A binder for this site on the large ribosomal subunit protein uL18 faces a mixed chemical surface. Exposed β-strands set aromatic and small hydrophobic side chains among polar ones, and the surrounding loops carry both kinds of charge. The problem is to cover the greasy parts without stripping water from polar groups and leaving them unpartnered.

The target sequence: MSLFDLKRAERRRRRVRLKLRSLSSIRLSVFKSNRHFYAQLIDDEAGRTVAAASTLESEVLAVASRRVNAGAVKIVAKLLAERISGLDAAYRKFVFDRGSYRYMGVVAAFADELRSLGFEF

The starting design, a helical minibinder of 71 residues: SEEEELDAAIADLLAGYEWMVKTFERGGGPGSMFNIRALQRALRRLLKRSRNPELAARFRELEARARRAAQ

All structures and binding outcomes here were computed by a predictive model, not measured. Each mutant was made from, and compared with, the working design, meaning the best sequence up to that point.

## Mutant 1: D12→S/F34→Q

Combining D12→S in the binder's first helix with F34→Q in its second was predicted to be severely damaging. D12 had hydrogen-bonded to target S33 and to the backbone of target N34 and R35, whereas F34 had no consistent partner. The mutant could not be placed reliably on the target. Shorter, uncharged serine may hold that loop poorly, although the two mutations were not separated.

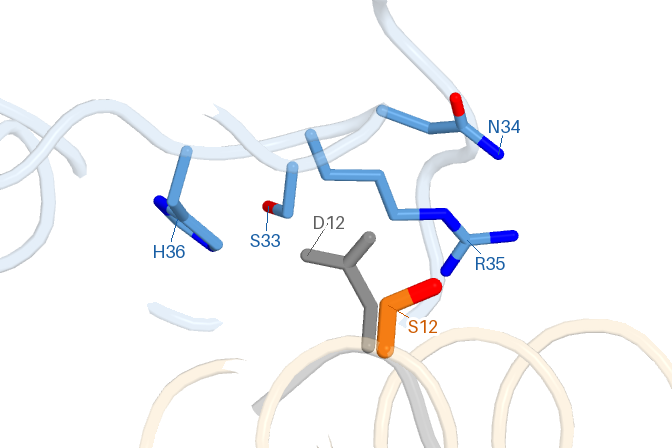
D12→S laid onto the earlier pose, with the old side chain gray, the new one orange, and target S33, N34, R35 and H36 blue. The close-ups each come from a single predicted structure, whose polar contacts are dashed; the text counts only contacts that most of the models share.

## Mutant 2: W19→Y

W19→Y, in the first helix, brought a predicted gain. Tryptophan had rested against the target's strands at S29, V30, F31, Y38 and Q40. Tyrosine occupied the same patch and added hydrogen bonds to target Q40 and S29, including the latter's backbone. Binder M20 also reached target Q40, and binder F34 met target E57. The smaller ring may simply have fitted better, so the new bonds need not explain the gain. This became the working design.

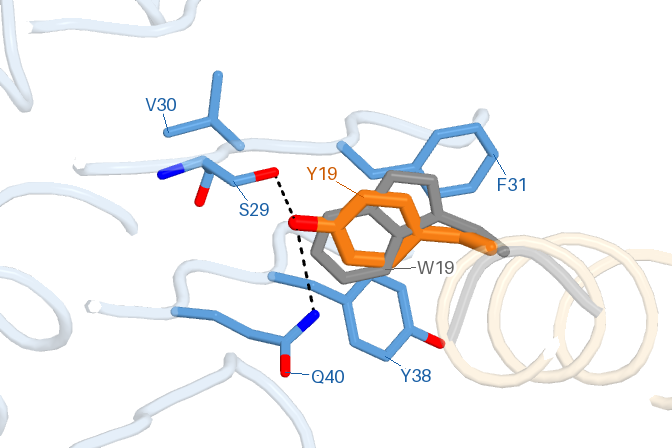
W19→Y among target S29, V30, F31, Y38 and Q40.

## Mutant 3: N35→A

In the second helix, N35→A was predicted to be tolerated. Asparagine had only grazed target A39, A52, A53, S54 and E57, and alanine made no lasting contact, suggesting that the amide had contributed little. Binder S32 picked up target T49 while binder F34 let go of target E57. The mutation was not kept.

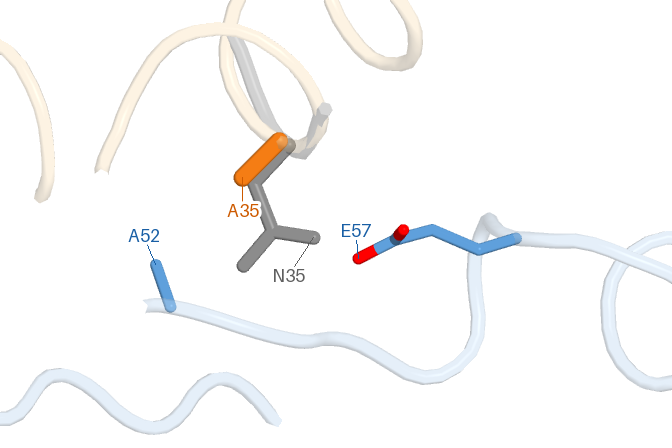
N35→A near target A52 and E57, with the old binder laid onto the new pose.

## Mutant 4: A9→E

The prediction was essentially unchanged by A9→E, in the first helix. Both side chains merely brushed target R35. Glutamate could in principle pair with that arginine, but no salt bridge appeared, and the working design retained alanine.

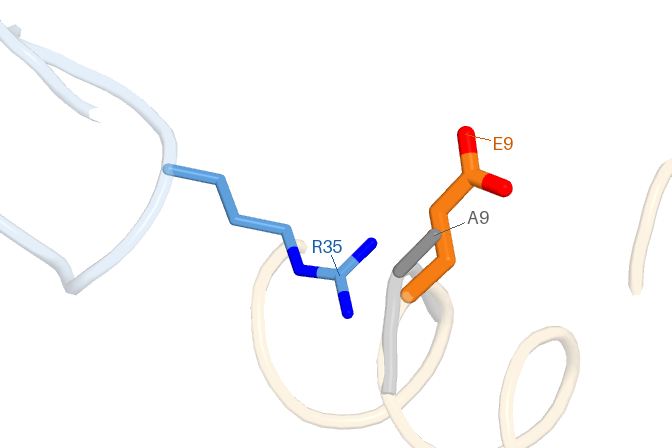
A9→E beside target R35.

## Mutant 5: Y19→T/G31→A

A large predicted loss followed Y19→T/G31→A. Threonine kept only target F31 from the tyrosine's broad footprint and made none of its hydrogen bonds. In the binder's loop, A31 settled against target T49, which glycine had skimmed. Removing the ring seems the likelier cause, since threonine is too small to span that patch, but neither mutation was tested alone. Both were dropped.

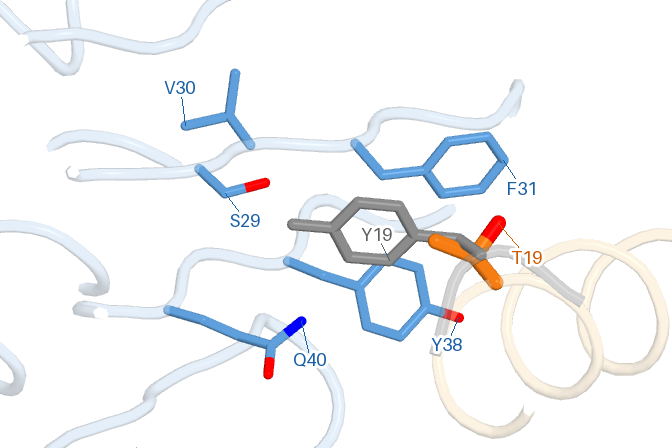
Y19→T with target S29, V30, F31, Y38 and Q40.

## Mutant 6: D12→G/F34→K

D12→G/F34→K was predicted to be highly damaging and was set aside. Glycine removed the carboxylate that had engaged the target's S33 to R35 loop, and lysine replaced a ring lying against target E57. No dependable bound arrangement emerged. Glycine also tends to destabilize helices, which may have added to the cost, though the blame cannot be divided between the mutations.

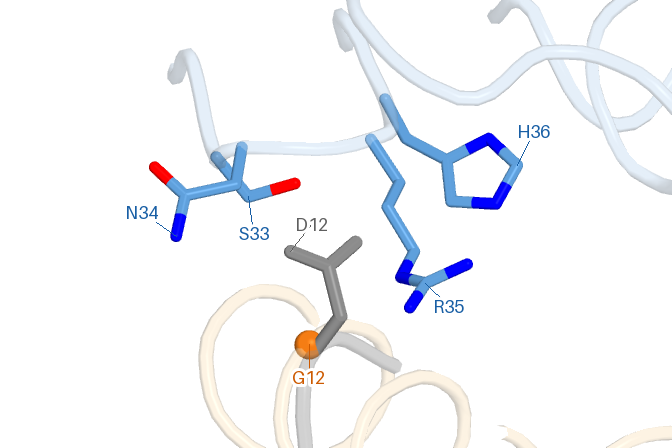
D12→G laid onto the earlier pose, beside target S33, N34, R35 and H36.

## Mutant 7: N35→W

N35→W gave neither a predicted gain nor a loss. The indole leaned on target A52, A53 and E57, which asparagine had scarcely reached, but binder F34 lost its own contact with E57. The bulky ring may have traded one interaction for another, and it was not carried forward.

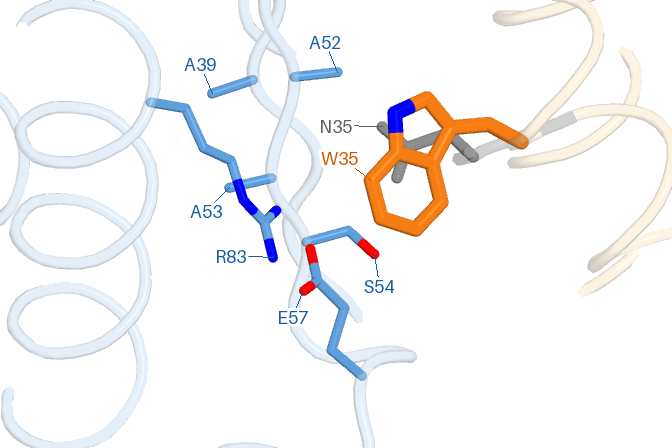
N35→W with target A39, A52, A53, S54, E57 and R83.

## Mutant 8: N35→V

N35→V was predicted to be advantageous. In place of asparagine's glancing contacts, valine nestled against target Y38, A52, A53 and S54. Its neighbors adjusted too: binder S32 met target A51, binder A38 met target L56, and binder F34 moved from target E57 to R83.

Since alanine and tryptophan had both been neutral, this stretch of sheet seems to reward a hydrophobic group of intermediate size, big enough to reach it yet compact enough to let the helix sit close. V35 joined Y19 in the working design.

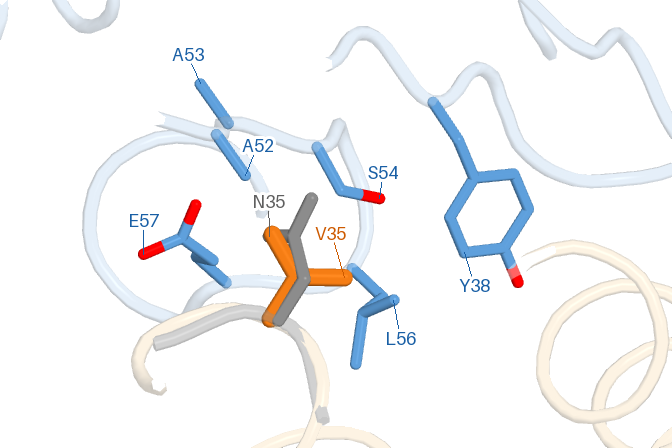
N35→V with target Y38, A52, A53 and S54, the old binder laid onto the new pose.

## Mutant 9: G28→L

The loop mutation G28→L was tolerated in the prediction, without benefit. Glycine had sat at the fringe of target G47 and R48, and leucine found no regular partner. Binder G31 gained a backbone hydrogen bond to target A52, while binder S32 lost its backbone bond to target T49 and its contact with A51. The exchange appeared roughly even, and G28 stayed.

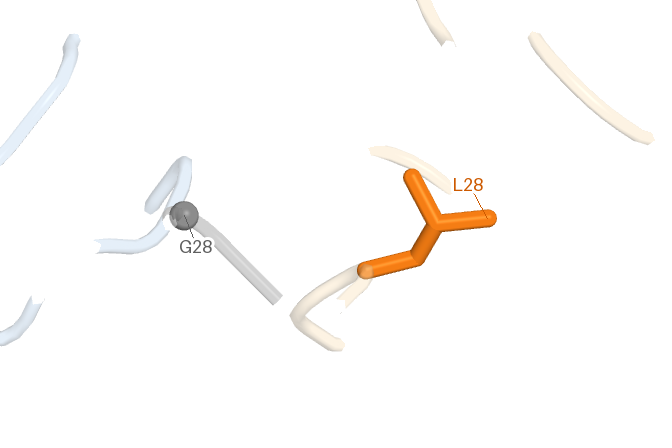
G28→L, with the old binder laid onto the new pose and no target residue near enough to draw.

## Mutant 10: D12→Y/F24→M

With D12→Y/F24→M, both in the first helix, the predicted loss was large. The binder adopted a different pose, in which position 12 left the target's S33 to R35 loop. Y12 instead lay against target R13, V30, F31 and Y38 and hydrogen-bonded to S29 and Q40, largely the patch that binder Y19 had occupied. Position 24 had no persistent contact before or after. The pair was rejected, a reminder that one well-connected side chain can belong to a poorer interface.

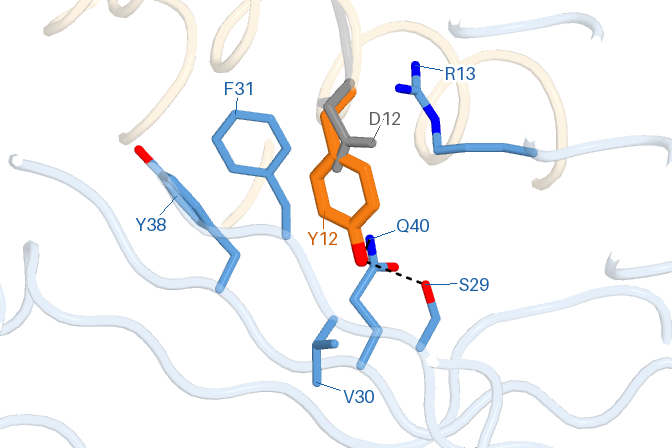
D12→Y with target R13, S29, V30, F31, Y38 and Q40, the old binder laid onto the new pose.

## Mutant 11: D12→Y

On its own, D12→Y was predicted to be severely damaging. The binder's placement became uncertain, and this time the effect belonged to position 12 alone. A compact carboxylate is well suited to accepting hydrogen bonds from target S33 and the adjoining backbone, close to the positive charge of target R35. A large neutral ring probably could not do that job. D12 remained.

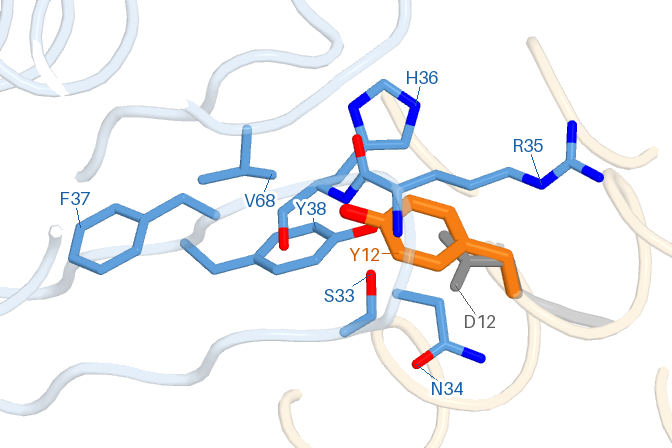
D12→Y laid onto the earlier pose, near target S33 through Y38 and V68.

## Mutant 12: D12→Y/L39→I

D12→Y/L39→I produced a steep predicted loss and was discarded. In the working design, D12 held the target loop and L39, in the second helix, touched target Y38 and L56. The mutant had no trustworthy docking position. Because D12→Y had been so harmful alone, the result said little about isoleucine except that it offered no rescue.

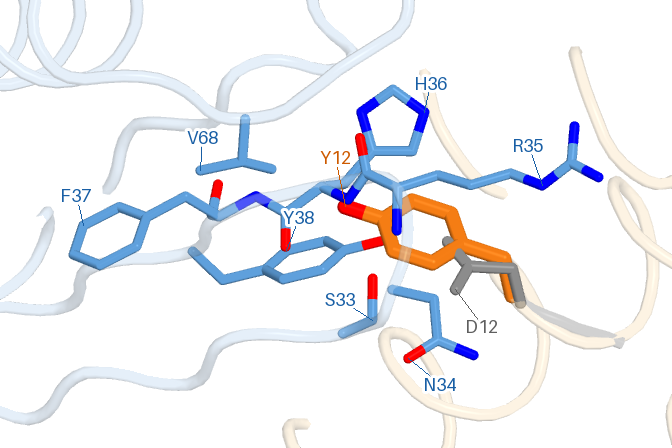
D12→Y from the double mutant, laid onto the earlier pose beside target S33 through Y38 and V68.

## Mutant 13: F34→Y/A66→S

F34→Y/A66→S came out neutral in the prediction. Tyrosine lay against target R83 as phenylalanine had, so its hydroxyl apparently added little. Position 66, in the third helix, stayed out of the interface. A salt bridge appeared between binder R26 and target D44 without improving the overall result, and neither mutation was adopted.

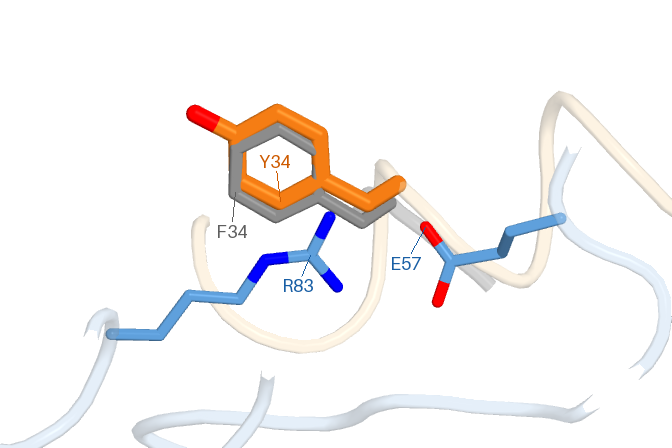
F34→Y beside target E57 and R83.

## Mutant 14: L39→R

The mutation L39→R was predicted to be strongly damaging. Arginine still touched target L56 and formed a hydrogen bond to target S54, but gave up leucine's contact with target Y38. The pose shifted, separating binder D12 from its packing against target N34 and costing binder S32 its links to target T49 and A51. A long, charged side chain probably suited this hydrophobic spot poorly, so leucine stayed in the working design.

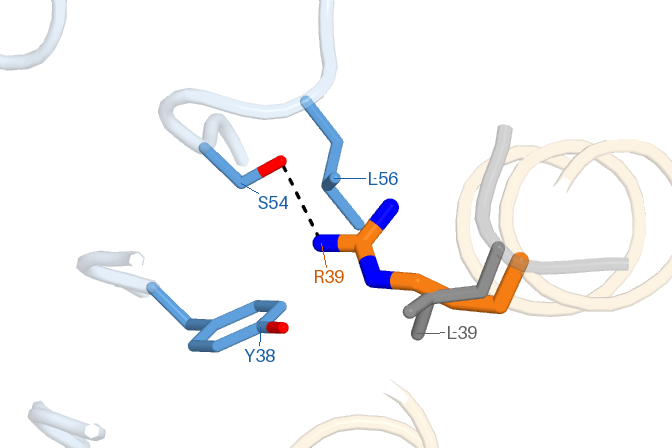
L39→R with target Y38, S54 and L56.

## Mutant 15: R67→P

R67→P, in the third helix, was predicted to be tolerated. Neither residue engaged the target, although binder G31 gained the backbone bond to target A52 as binder S32 released target T49 and A51. Proline usually disrupts helices, but near the chain's end and outside the interface that may have mattered little. It was not retained.

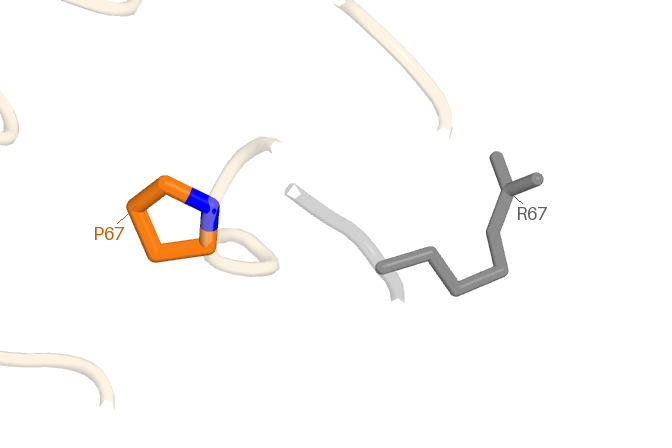
R67→P, with the old binder laid onto the new pose and no target residue within drawing range.

## Mutant 16: Y19→F

Predicted binding held level with Y19→F. The hydroxyl's hydrogen bonds disappeared, but the ring still covered target S29, V30, F31, Y38 and Q40, and the residue's backbone bonded to Q40. Binder R26 paired with target D44, binder G27 and G31 made backbone bonds to target G47 and A52 respectively, and binder S32 lost its links to target T49 and A51.

Ring shape therefore seems more important than the hydroxyl, although those other contacts may have compensated. The working design kept Y19.

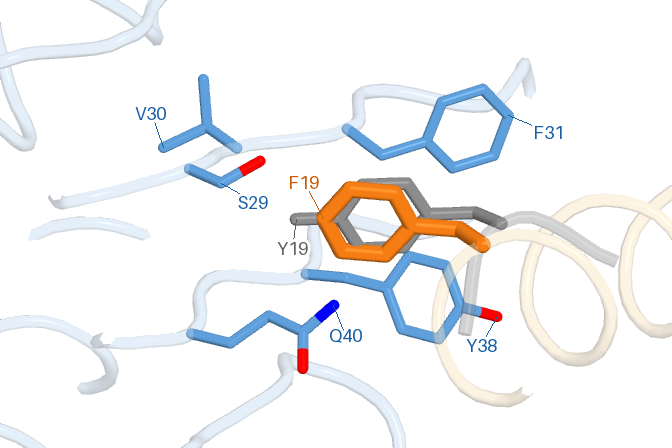
Y19→F among target S29, V30, F31, Y38 and Q40.

## Mutant 17: A15→E/G27→Y

A15→E/G27→Y, both in the first helix, yielded a predicted gain. E15 rested on target F31 just as alanine had. Where glycine had hardly reached target G47, Y27 spread across target I42, D44, G47 and R48 and hydrogen-bonded to D44. Binder E5 added a salt bridge to target R66, and binder G31 a backbone bond to target A52. Binder D12 stopped packing against target N34, and binder S32 lost its backbone bond to target T49 and its contact with A51.

The surface newly covered by Y27 is a plausible explanation, but neither mutation was isolated. Both entered the working design.

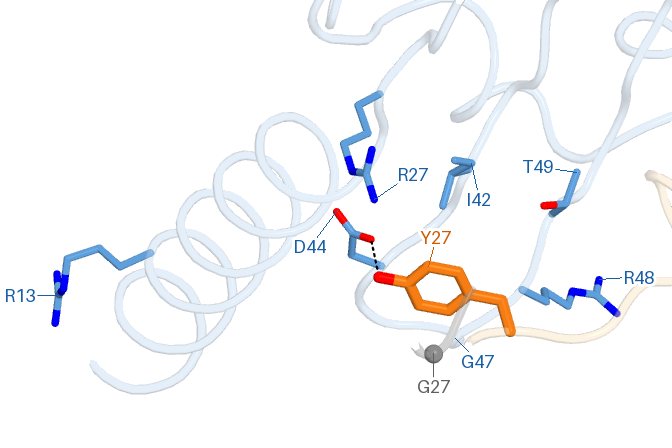
G27→Y with target I42, D44, G47, R48 and their neighbors.

## The final design

The best design overall carried A15→E/W19→Y/G27→Y/N35→V. It represented a large predicted gain over the start, and its interface was modelled with confidence.

Its sequence: SEEEELDAAIADLLEGYEYMVKTFERYGGPGSMFVIRALQRALRRLLKRSRNPELAARFRELEARARRAAQ

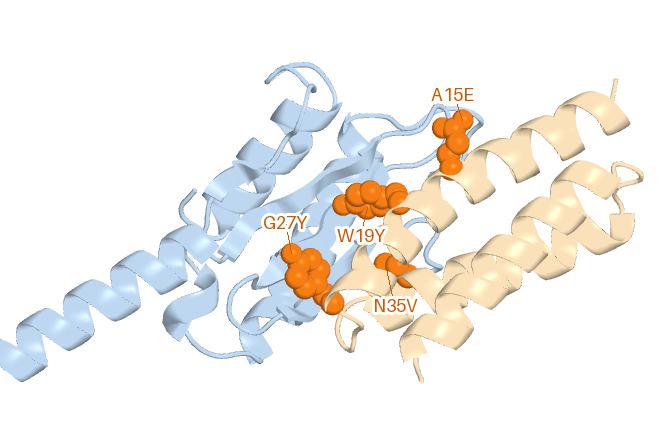
The final complex, with the target pale blue, the binder pale orange and side chains that differ from the start as orange spheres.

## What uL18 wants from a binder

Along the binder's first helix, the predictions favor aspartate at position 12 to hydrogen-bond with the target's S33 to R35 loop, and tyrosine or phenylalanine at 19 to cover the sheet around target F31, Y38 and Q40. Tyrosine at 27, reaching target I42 and D44, is favored together with glutamate at 15.

On the second helix, they favor medium-sized hydrophobic side chains: valine at 35 against target Y38 and A52 to S54, and leucine at 39 against target Y38 and L56. The changes tried at binder positions 9, 28, 66 and 67 offered no advantage. The main things to avoid are replacing the binder's D12, putting arginine at 39 and, probably, shrinking position 19 to a small polar residue.